# Interface mutations in a minibinder against a DUF4262 protein

A tryptophan on a helix, flanked by acidic loops and several arginines, marks the binding site on the target, a DUF4262 domain-containing protein from Verrucomicrobiaceae. All complexes described here are computed models, and all binding outcomes are predicted from them rather than measured.

Target sequence: MPDFPALLPEFRFRLPDDAGDEKLLGDVQEYGWHVVAIPDDAEGPGFAFTVGLYLRTLQPEILIMGIPMEPAHRILNAVGRRLVTGGTLVPDERYHGLVDGRDVCFRPIHKSWFHEYLGYANWFYRPSEVKFPAFQCFWPDSEGRFPWESGFDARFADRQIDLSLPDPDPLRGRQKT

Starting minibinder, 73 residues: MSESERLARAAIAEELKDRDVVVSRIKYWPSDRTWYVKAWVRETGADGRDTYDALFIYAIDEAGNITMRINLK

The two are predicted to dock like this:
Amino acid sequence: MPDFPALLPEFRFRLPDDAGDEKLLGDVQEYGWHVVAIPDDAEGPGFAFTVGLYLRTLQPEILIMGIPMEPAHRILNAVGRRLVTGGTLVPDERYHGLVDGRDVCFRPIHKSWFHEYLGYANWFYRPSEVKFPAFQCFWPDSEGRFPWESGFDARFADRQIDLSLPDPDPLRGRQKT
Amino acid sequence: MSESERLARAAIAEELKDRDVVVSRIKYWPSDRTWYVKAWVRETGADGRDTYDALFIYAIDEAGNITMRINLK
Repeated sequence: MPDFPALLPEFRFRLPDDAGDEKLLGDVQEYGWHVVAIPDDAEGPGFAFTVGLYLRTLQPEILIMGIPMEPAHRILNAVGRRLVTGGTLVPDERYHGLVDGRDVCFRPIHKSWFHEYLGYANWFYRPSEVKFPAFQCFWPDSEGRFPWESGFDARFADRQIDLSLPDPDPLRGRQKT
Repeated sequence: MSESERLARAAIAEELKDRDVVVSRIKYWPSDRTWYVKAWVRETGADGRDTYDALFIYAIDEAGNITMRINLK
């Protein structure tokens, strides 16, 4: 049985289809959430996100983009620990202490990105028909500026696609027929 | 169609030959000499309770070898 209170009483864990699912479901049950990490490819920066944080806290799943896996894991786990203690995340507010020497900001992820960026979270919640929110964690340049701020370092402009805006060129295969 | 594109397409066709698949994007990146493929694959959950389109990403080199496989669900 989980060691944390059930905040979504209709939620039911689904059966794993493969070893990756077993790891994800095991992590959620043992540690409270799982971190999915996707490497860089030619179409975009790598990213990482939580699965199970909403189940545990009723706070959003969190995605971070454009940084290496180990720092991404650390940041997402630090956010998760803060939310477990009853914290909340206010969009565009600066949060200190989650990244060494730097603030971060959060913005809600627009639903048009969920299929491409939050598929494993969709998989986790879908059988229970649970709709979950997700926020993107934005990180600043070396001068503490975020991508929307004047003077943001242009070398990092493409490392953080702004998922709070609608997807301008969504994948159109077999999403919802 | 270049030879490397043909090899990449053949590799994906073989990889997914028994699946219900729609390839949504095939794109070559010269900087790492790699074909990136996004494909939707119809999946049924192990408990039979849902059917969904899972997004897969593949990286395929110029010789047609798959060097990365990611199931994004």

That tryptophan, target W123, lies against binder Y52 and K73. Binder K73 also pairs with target D17 and D21, and binder D50 with target R14 and R126. The binder's strands present R25 to target E43, K38 to target E43 and E116, and W40 to target H115. Each design is made from, and compared with, the best so far, called the baseline.

## D47->I

Under D47->I, the predicted affinity moves downward. The binder's loop aspartate rests against target L15, whereas isoleucine only grazes it, despite being the more hydrophobic partner. The salt bridge from binder K73 to target D17 also disappears. A β-branched residue may suit this loop less well than aspartate, which is common in turns. The starting design remains the baseline.

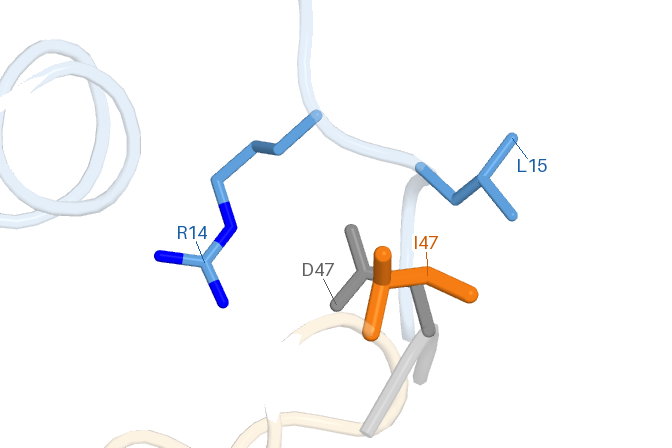
D47->I beside target R14 and L15, with the old side chain in gray, the new one in orange and target residues in blue. Throughout, dashed lines are the polar contacts of just the one model drawn; the text follows the consensus of the predictions, so the two can differ.

## K38->R and I70->V

For the variant with K38->R and I70->V, predicted binding improves. On the binder's second strand, lysine pairs with target E43 and E116; arginine bridges D41 and E116 while still lying against E43. Its broad guanidinium group plausibly spans this acidic cluster better. On the fourth strand, valine gives up most of isoleucine's packing with target I38 and P39. Elsewhere, binder W40 gains contact with target R174, and binder K73 leaves target G119. Neither mutation is tested alone, and both enter the baseline.

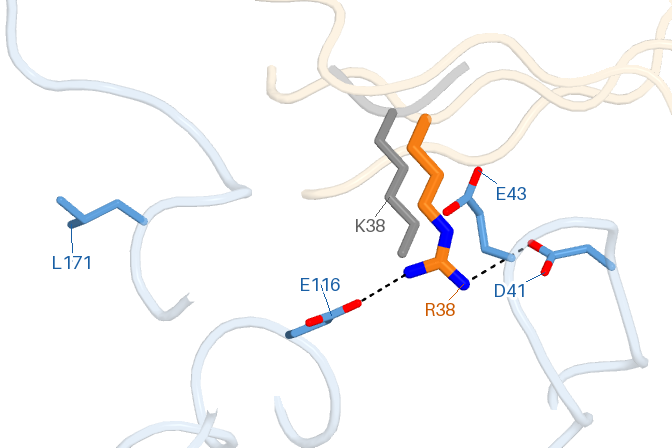
K38->R among target D41, E43, E116 and L171.

## A46->L and K73->M

A46->L with K73->M is expected to weaken binding greatly. In the baseline, the loop backbone at binder A46 hydrogen-bonds to target D17, while the terminal K73 pairs with target D17 and D21 and lies along Y120 and W123. The variant cannot be placed reliably, so its contacts are unknown. Methionine's lack of charge is a plausible cause, but so is leucine's bulk. Both mutations are dropped.

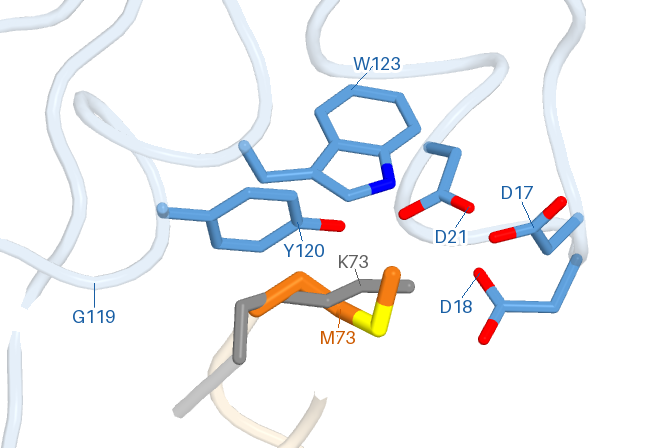
K73->M, overlaid on the earlier pose, near target D17, D21, Y120 and W123.

## L55->F

Under L55->F, the computed affinity falls sharply. Binder L55, on the third strand, makes only glancing contact with target E116, yet the phenylalanine variant has no dependable binding geometry. So light a contact does not explain the loss, although the ring may need more room than is available. Leucine stays.

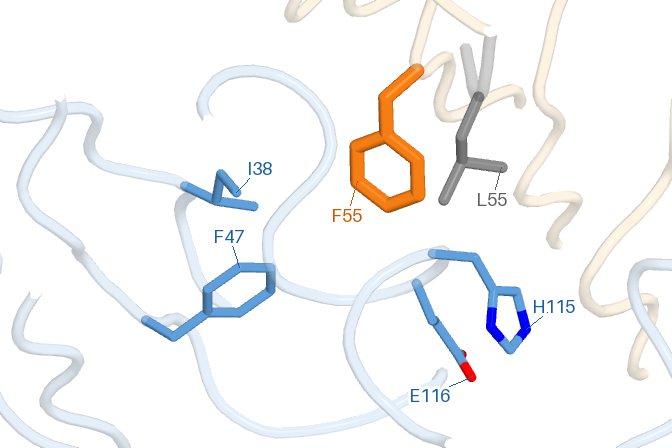
L55->F near target I38, F47, H115 and E116.

## W29->R

For the W29->R variant, modelled binding deteriorates severely. The tryptophan, on the binder's first strand, covers target D41 and A42. Arginine looks compatible with that acidic loop, but no trustworthy complex emerges. In this baseline, the added charge apparently fails to make up for the lost ring, and the mutation is set aside.

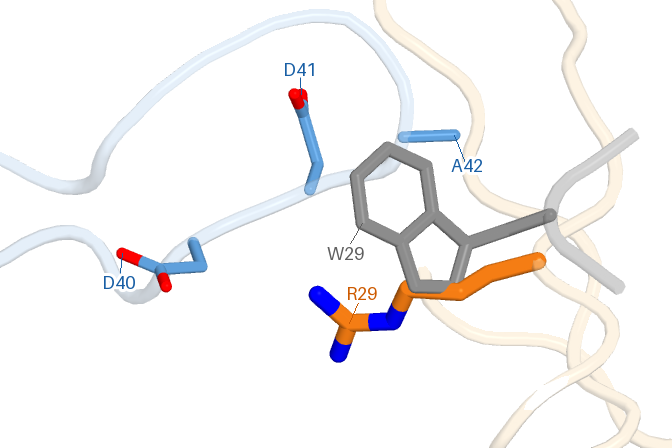
W29->R beside target D40, D41 and A42.

## L55->V and K73->V

The prediction is that L55->V with K73->V weakens binding substantially. Valine shortens binder residue 55 near target E116. At binder position 73, it lacks both the charge that pairs with target D17 and D21 and the length that runs along Y120 and W123. Either change could be responsible, and the variant's placement is too uncertain to show new contacts. The baseline stands.

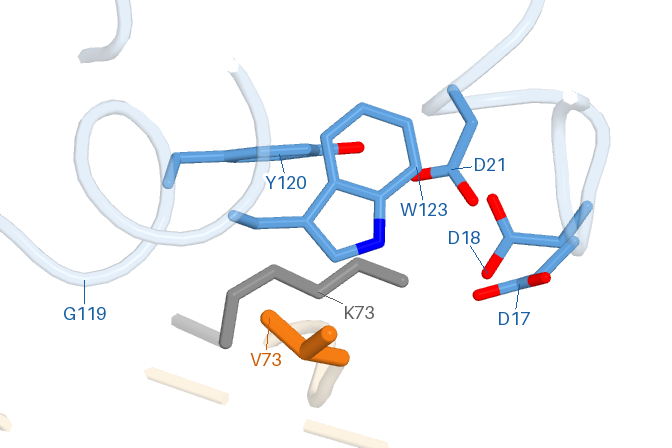
K73->V, overlaid on the earlier pose, with target D17, D21, Y120 and W123.

## R25->S and L72->I

Under R25->S and L72->I, the predicted affinity drops steeply. Binder R25, on the first strand, forms a salt bridge with target E43 despite the like charge of target R172 nearby. Binder L72, in the terminal loop, touches target I38 and shares a backbone hydrogen bond with target Y120. Serine removes the charge, and isoleucine's branching might disturb that backbone, but without a well-defined complex both explanations are inferences. Neither mutation is kept.

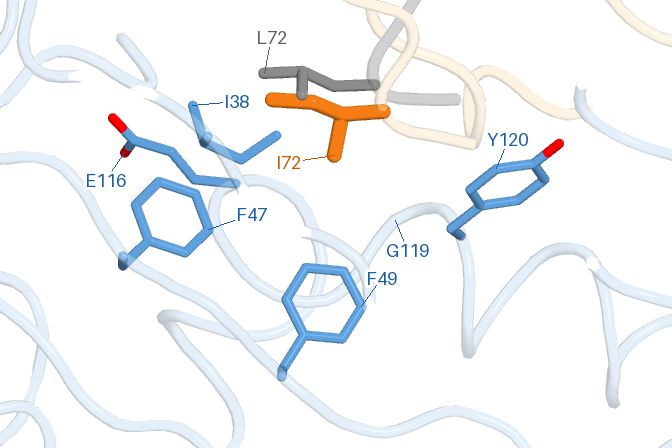
L72->I among target I38, F47, F49 and Y120.

## R38->V

For the R38->V variant, predicted binding is far poorer. Valine is short and neutral, so it cannot reproduce the binder arginine's salt bridges with target D41 and E116, and the model finds no convincing arrangement. This single mutation suggests that the acidic cluster needs a long, positive partner. Arginine is retained.

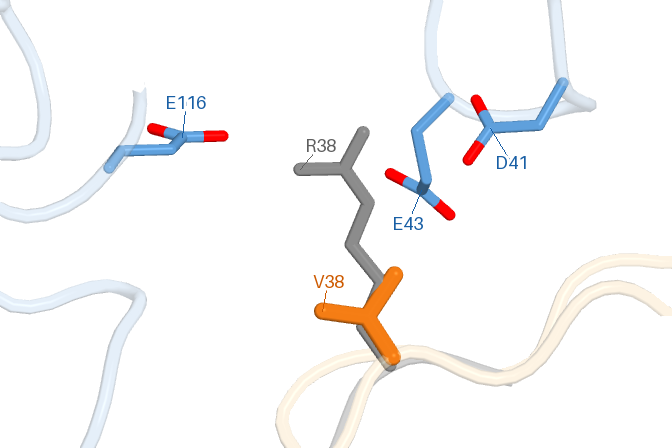
R38->V, overlaid on the earlier pose, facing target D41, E43 and E116.

## R38->Y and A46->H

R38->Y with A46->H is expected to weaken binding drastically. Tyrosine offers size but no positive charge to target D41, E43 and E116, while histidine enlarges the binder loop residue whose backbone meets target D17. No reliable placement results. The loss fits a need for charge at binder position 38, although histidine may contribute. Both are discarded.

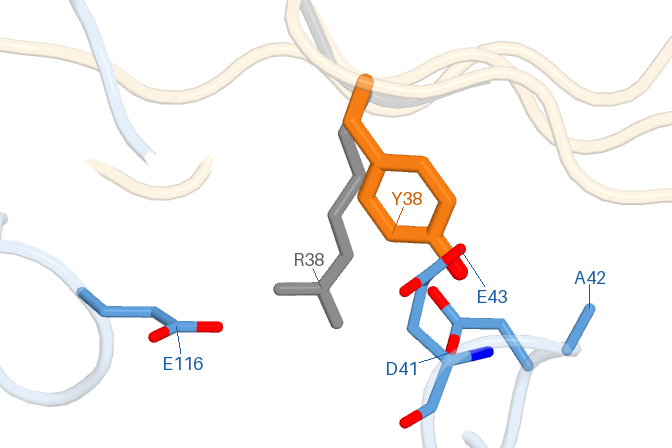
R38->Y, overlaid on the earlier pose, near target D41, A42, E43 and E116.

## W29->V and K73->Y

Under W29->V and K73->Y, the modelled affinity moves far downward. Valine has much less surface than tryptophan to lay against target D41 and A42. Tyrosine could in principle suit the rings of target Y120 and W123, but it cannot form lysine's salt bridges with target D17 and D21. The new contacts are unresolved, the effects cannot be separated, and the baseline is unchanged.

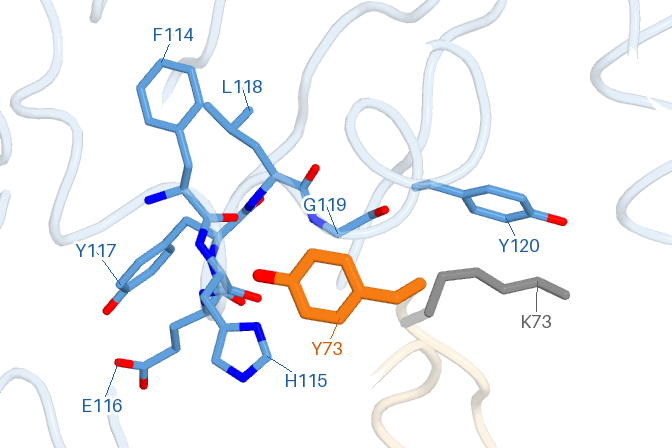
K73->Y, overlaid on the earlier pose, with target residues F114 through Y120.

## D50->S and Y52->L

For the variant with D50->S and Y52->L, computed binding deteriorates greatly. In the baseline, binder loop residue D50 pairs with target R14 and R126. Binder Y52, on the third strand, lies against target W123 and R126 and hydrogen-bonds to D17 and W123. Removing a charge, a ring and a hydroxyl together probably undoes this patch, though the model is too uncertain to show how. Neither mutation is carried forward.

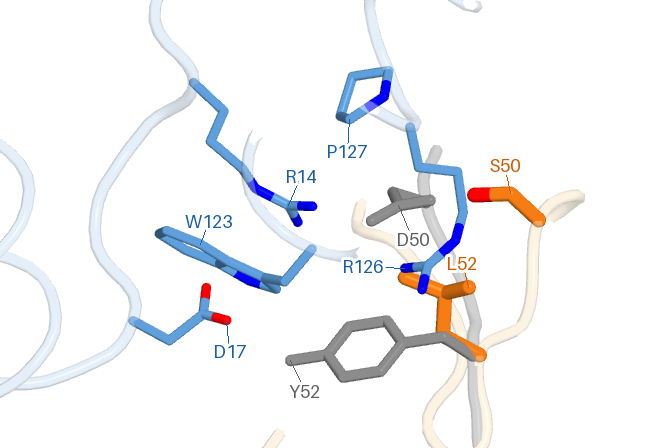
D50->S and Y52->L, overlaid on the earlier pose, near target R14, D17, W123 and R126.

## G45->S

The prediction is that G45->S strengthens binding greatly. Glycine and serine alike only brush target R14 and D17 from this binder loop, so local contacts do not explain the gain. Elsewhere, binder V23 replaces D20 and V22 at target R174, binder W40 hydrogen-bonds to the backbone of target G173, and binder M68 meets target P39, while binder R25 loses its packing with target E43. Serine may restrict the loop and shift how the binder sits. It joins the baseline.

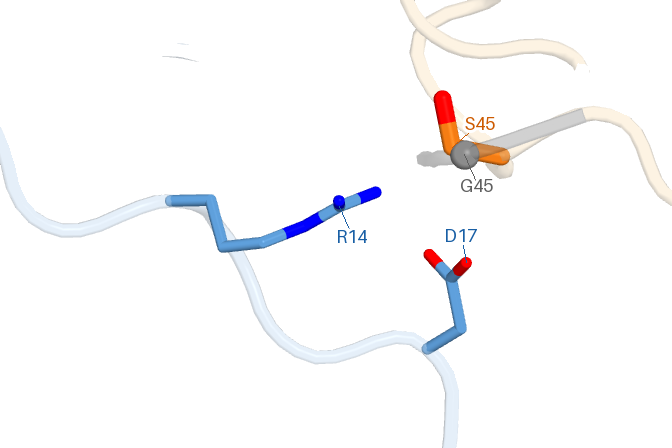
G45->S near target R14 and D17.

## R19->K

Under R19->K, the predicted affinity hardly moves. Neither side chain makes a lasting target contact from this binder loop, and the charge is conserved, which probably accounts for the neutral result. The baseline keeps arginine.

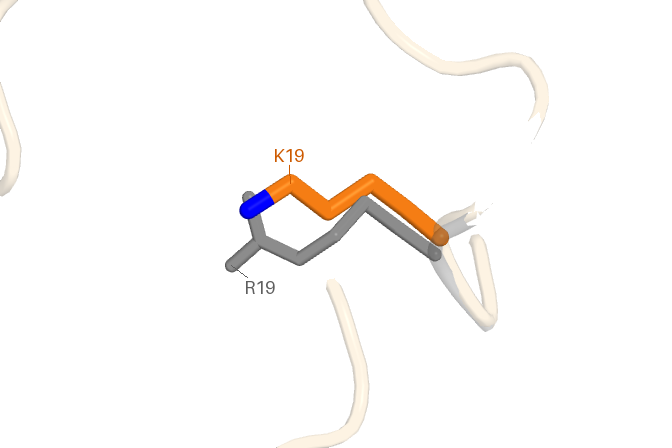
R19->K, with no target residue close enough to be drawn.

## R19->K and V70->I

For the variant with R19->K and V70->I, modelled binding persists essentially unchanged. Binder residue 19 again has no lasting contact, and either side chain at binder position 70 rests on target P39. This indifference points toward K38->R as the source of the earlier paired gain, although the background now differs. Neither mutation is adopted.

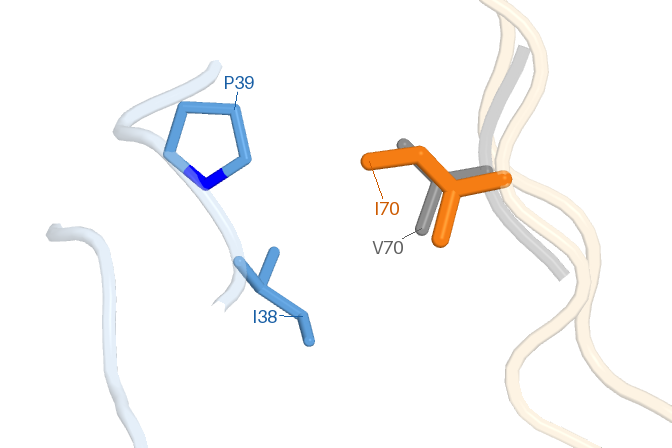
V70->I beside target I38 and P39.

## K27->Q and R38->K

K27->Q with R38->K is expected to weaken binding sharply. On the binder's first strand, K27 lies against target A42, whereas glutamine only skims A42 and E43. Lysine at binder position 38 pairs with target E43 and E116 but loses D41. Binder D20 and V22 return to target R174, and the contacts gained with G45->S disappear. Reduced positive charge and the missing guanidinium group may both matter beside this acidic loop. The baseline holds.

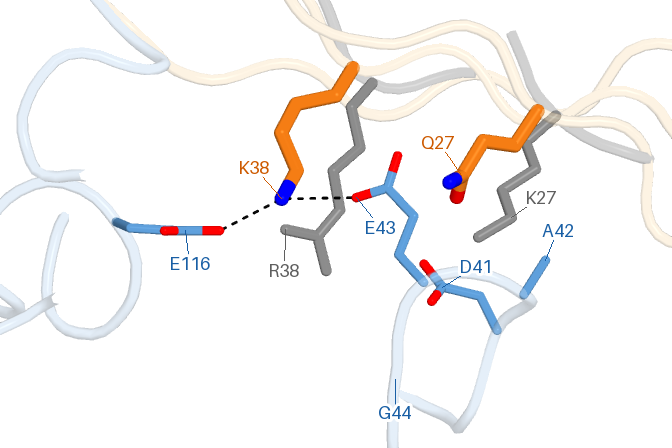
K27->Q and R38->K near target D41, A42, E43 and E116.

## W29->R and L72->A

Under W29->R and L72->A, the predicted affinity moves upward. Where binder W29 simply lies against target D40, D41 and A42, arginine forms a salt bridge with D40 and a hydrogen bond to the D41 backbone, still packing against D41 and A42. Alanine at binder position 72 makes only faint contacts, giving up leucine's packing with target I38 and F47 and its backbone bond to Y120. Elsewhere, binder R25 gains a salt bridge with target E116, binder W40 switches its hydrogen bond from target G173 to H115, and binder K73 regains target G119.

W29->R alone is strongly unfavorable in the earlier baseline, so charge matching cannot be the whole explanation. Binder S45, the smaller A72, or both may allow a seating that suits arginine. The two mutations enter the baseline together.

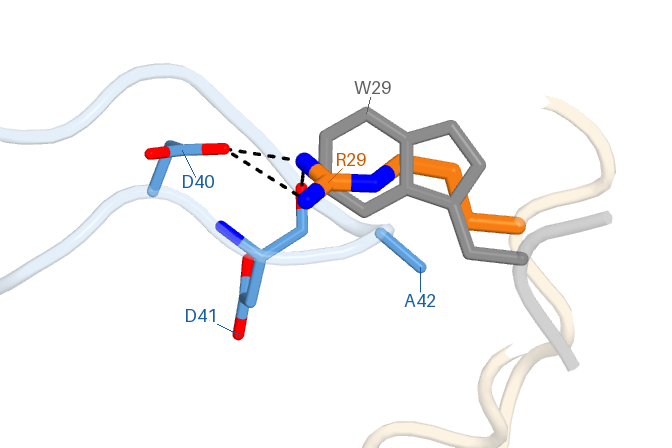
W29->R facing target D40, D41 and A42.

## V23->H

For the V23->H variant, computed binding stays about the same. Valine, on the binder's first strand, touches target G173, Q175, K176 and T177. Histidine instead contacts target G173, R174 and Q175 and hydrogen-bonds to the Q175 backbone. The new bond may simply offset lost packing along the target's tail. Valine remains.

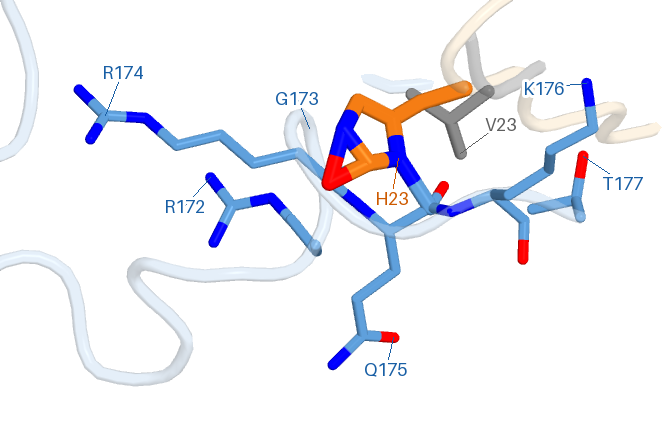
V23->H beside target residues R172 through T177.

## The final design

The best design is the one obtained with W29->R and L72->A, which also carries K38->R, G45->S and I70->V. It is predicted to bind far better than the starting design, and its interface is modelled with confidence.

Final sequence: MSESERLARAAIAEELKDRDVVVSRIKYRPSDRTWYVRAWVRETSADGRDTYDALFIYAIDEAGNITMRVNAK

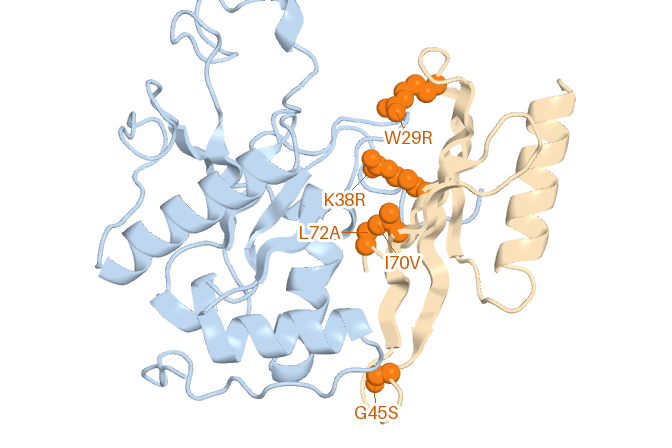
The final complex, with the target in pale blue, the binder in pale orange and side chains that differ from the start as orange spheres.

## What the target wants from a binder

The predictions favor long, positive side chains facing target D40, D41, E43 and E116. Binder R38 has the clearest support, with R25 and K27 nearby, while R29 is favored only in the company of S45 and A72. Around target W123, the favored binder keeps K73 for target D18 and D21, D50 for target R14 and R126, and an aromatic Y52, although the evidence for these comes from paired mutations. Binder W40, never varied, covers target H115.

In the binder's loops, the models prefer serine to glycine at position 45 and aspartate to isoleucine at 47. Binder positions 19, 23 and 70 tolerate the substitutions tried. The predictions argue against neutral replacements for the interface's charged residues, against phenylalanine at binder position 55, and against assuming that a mutation behaves alike in every background.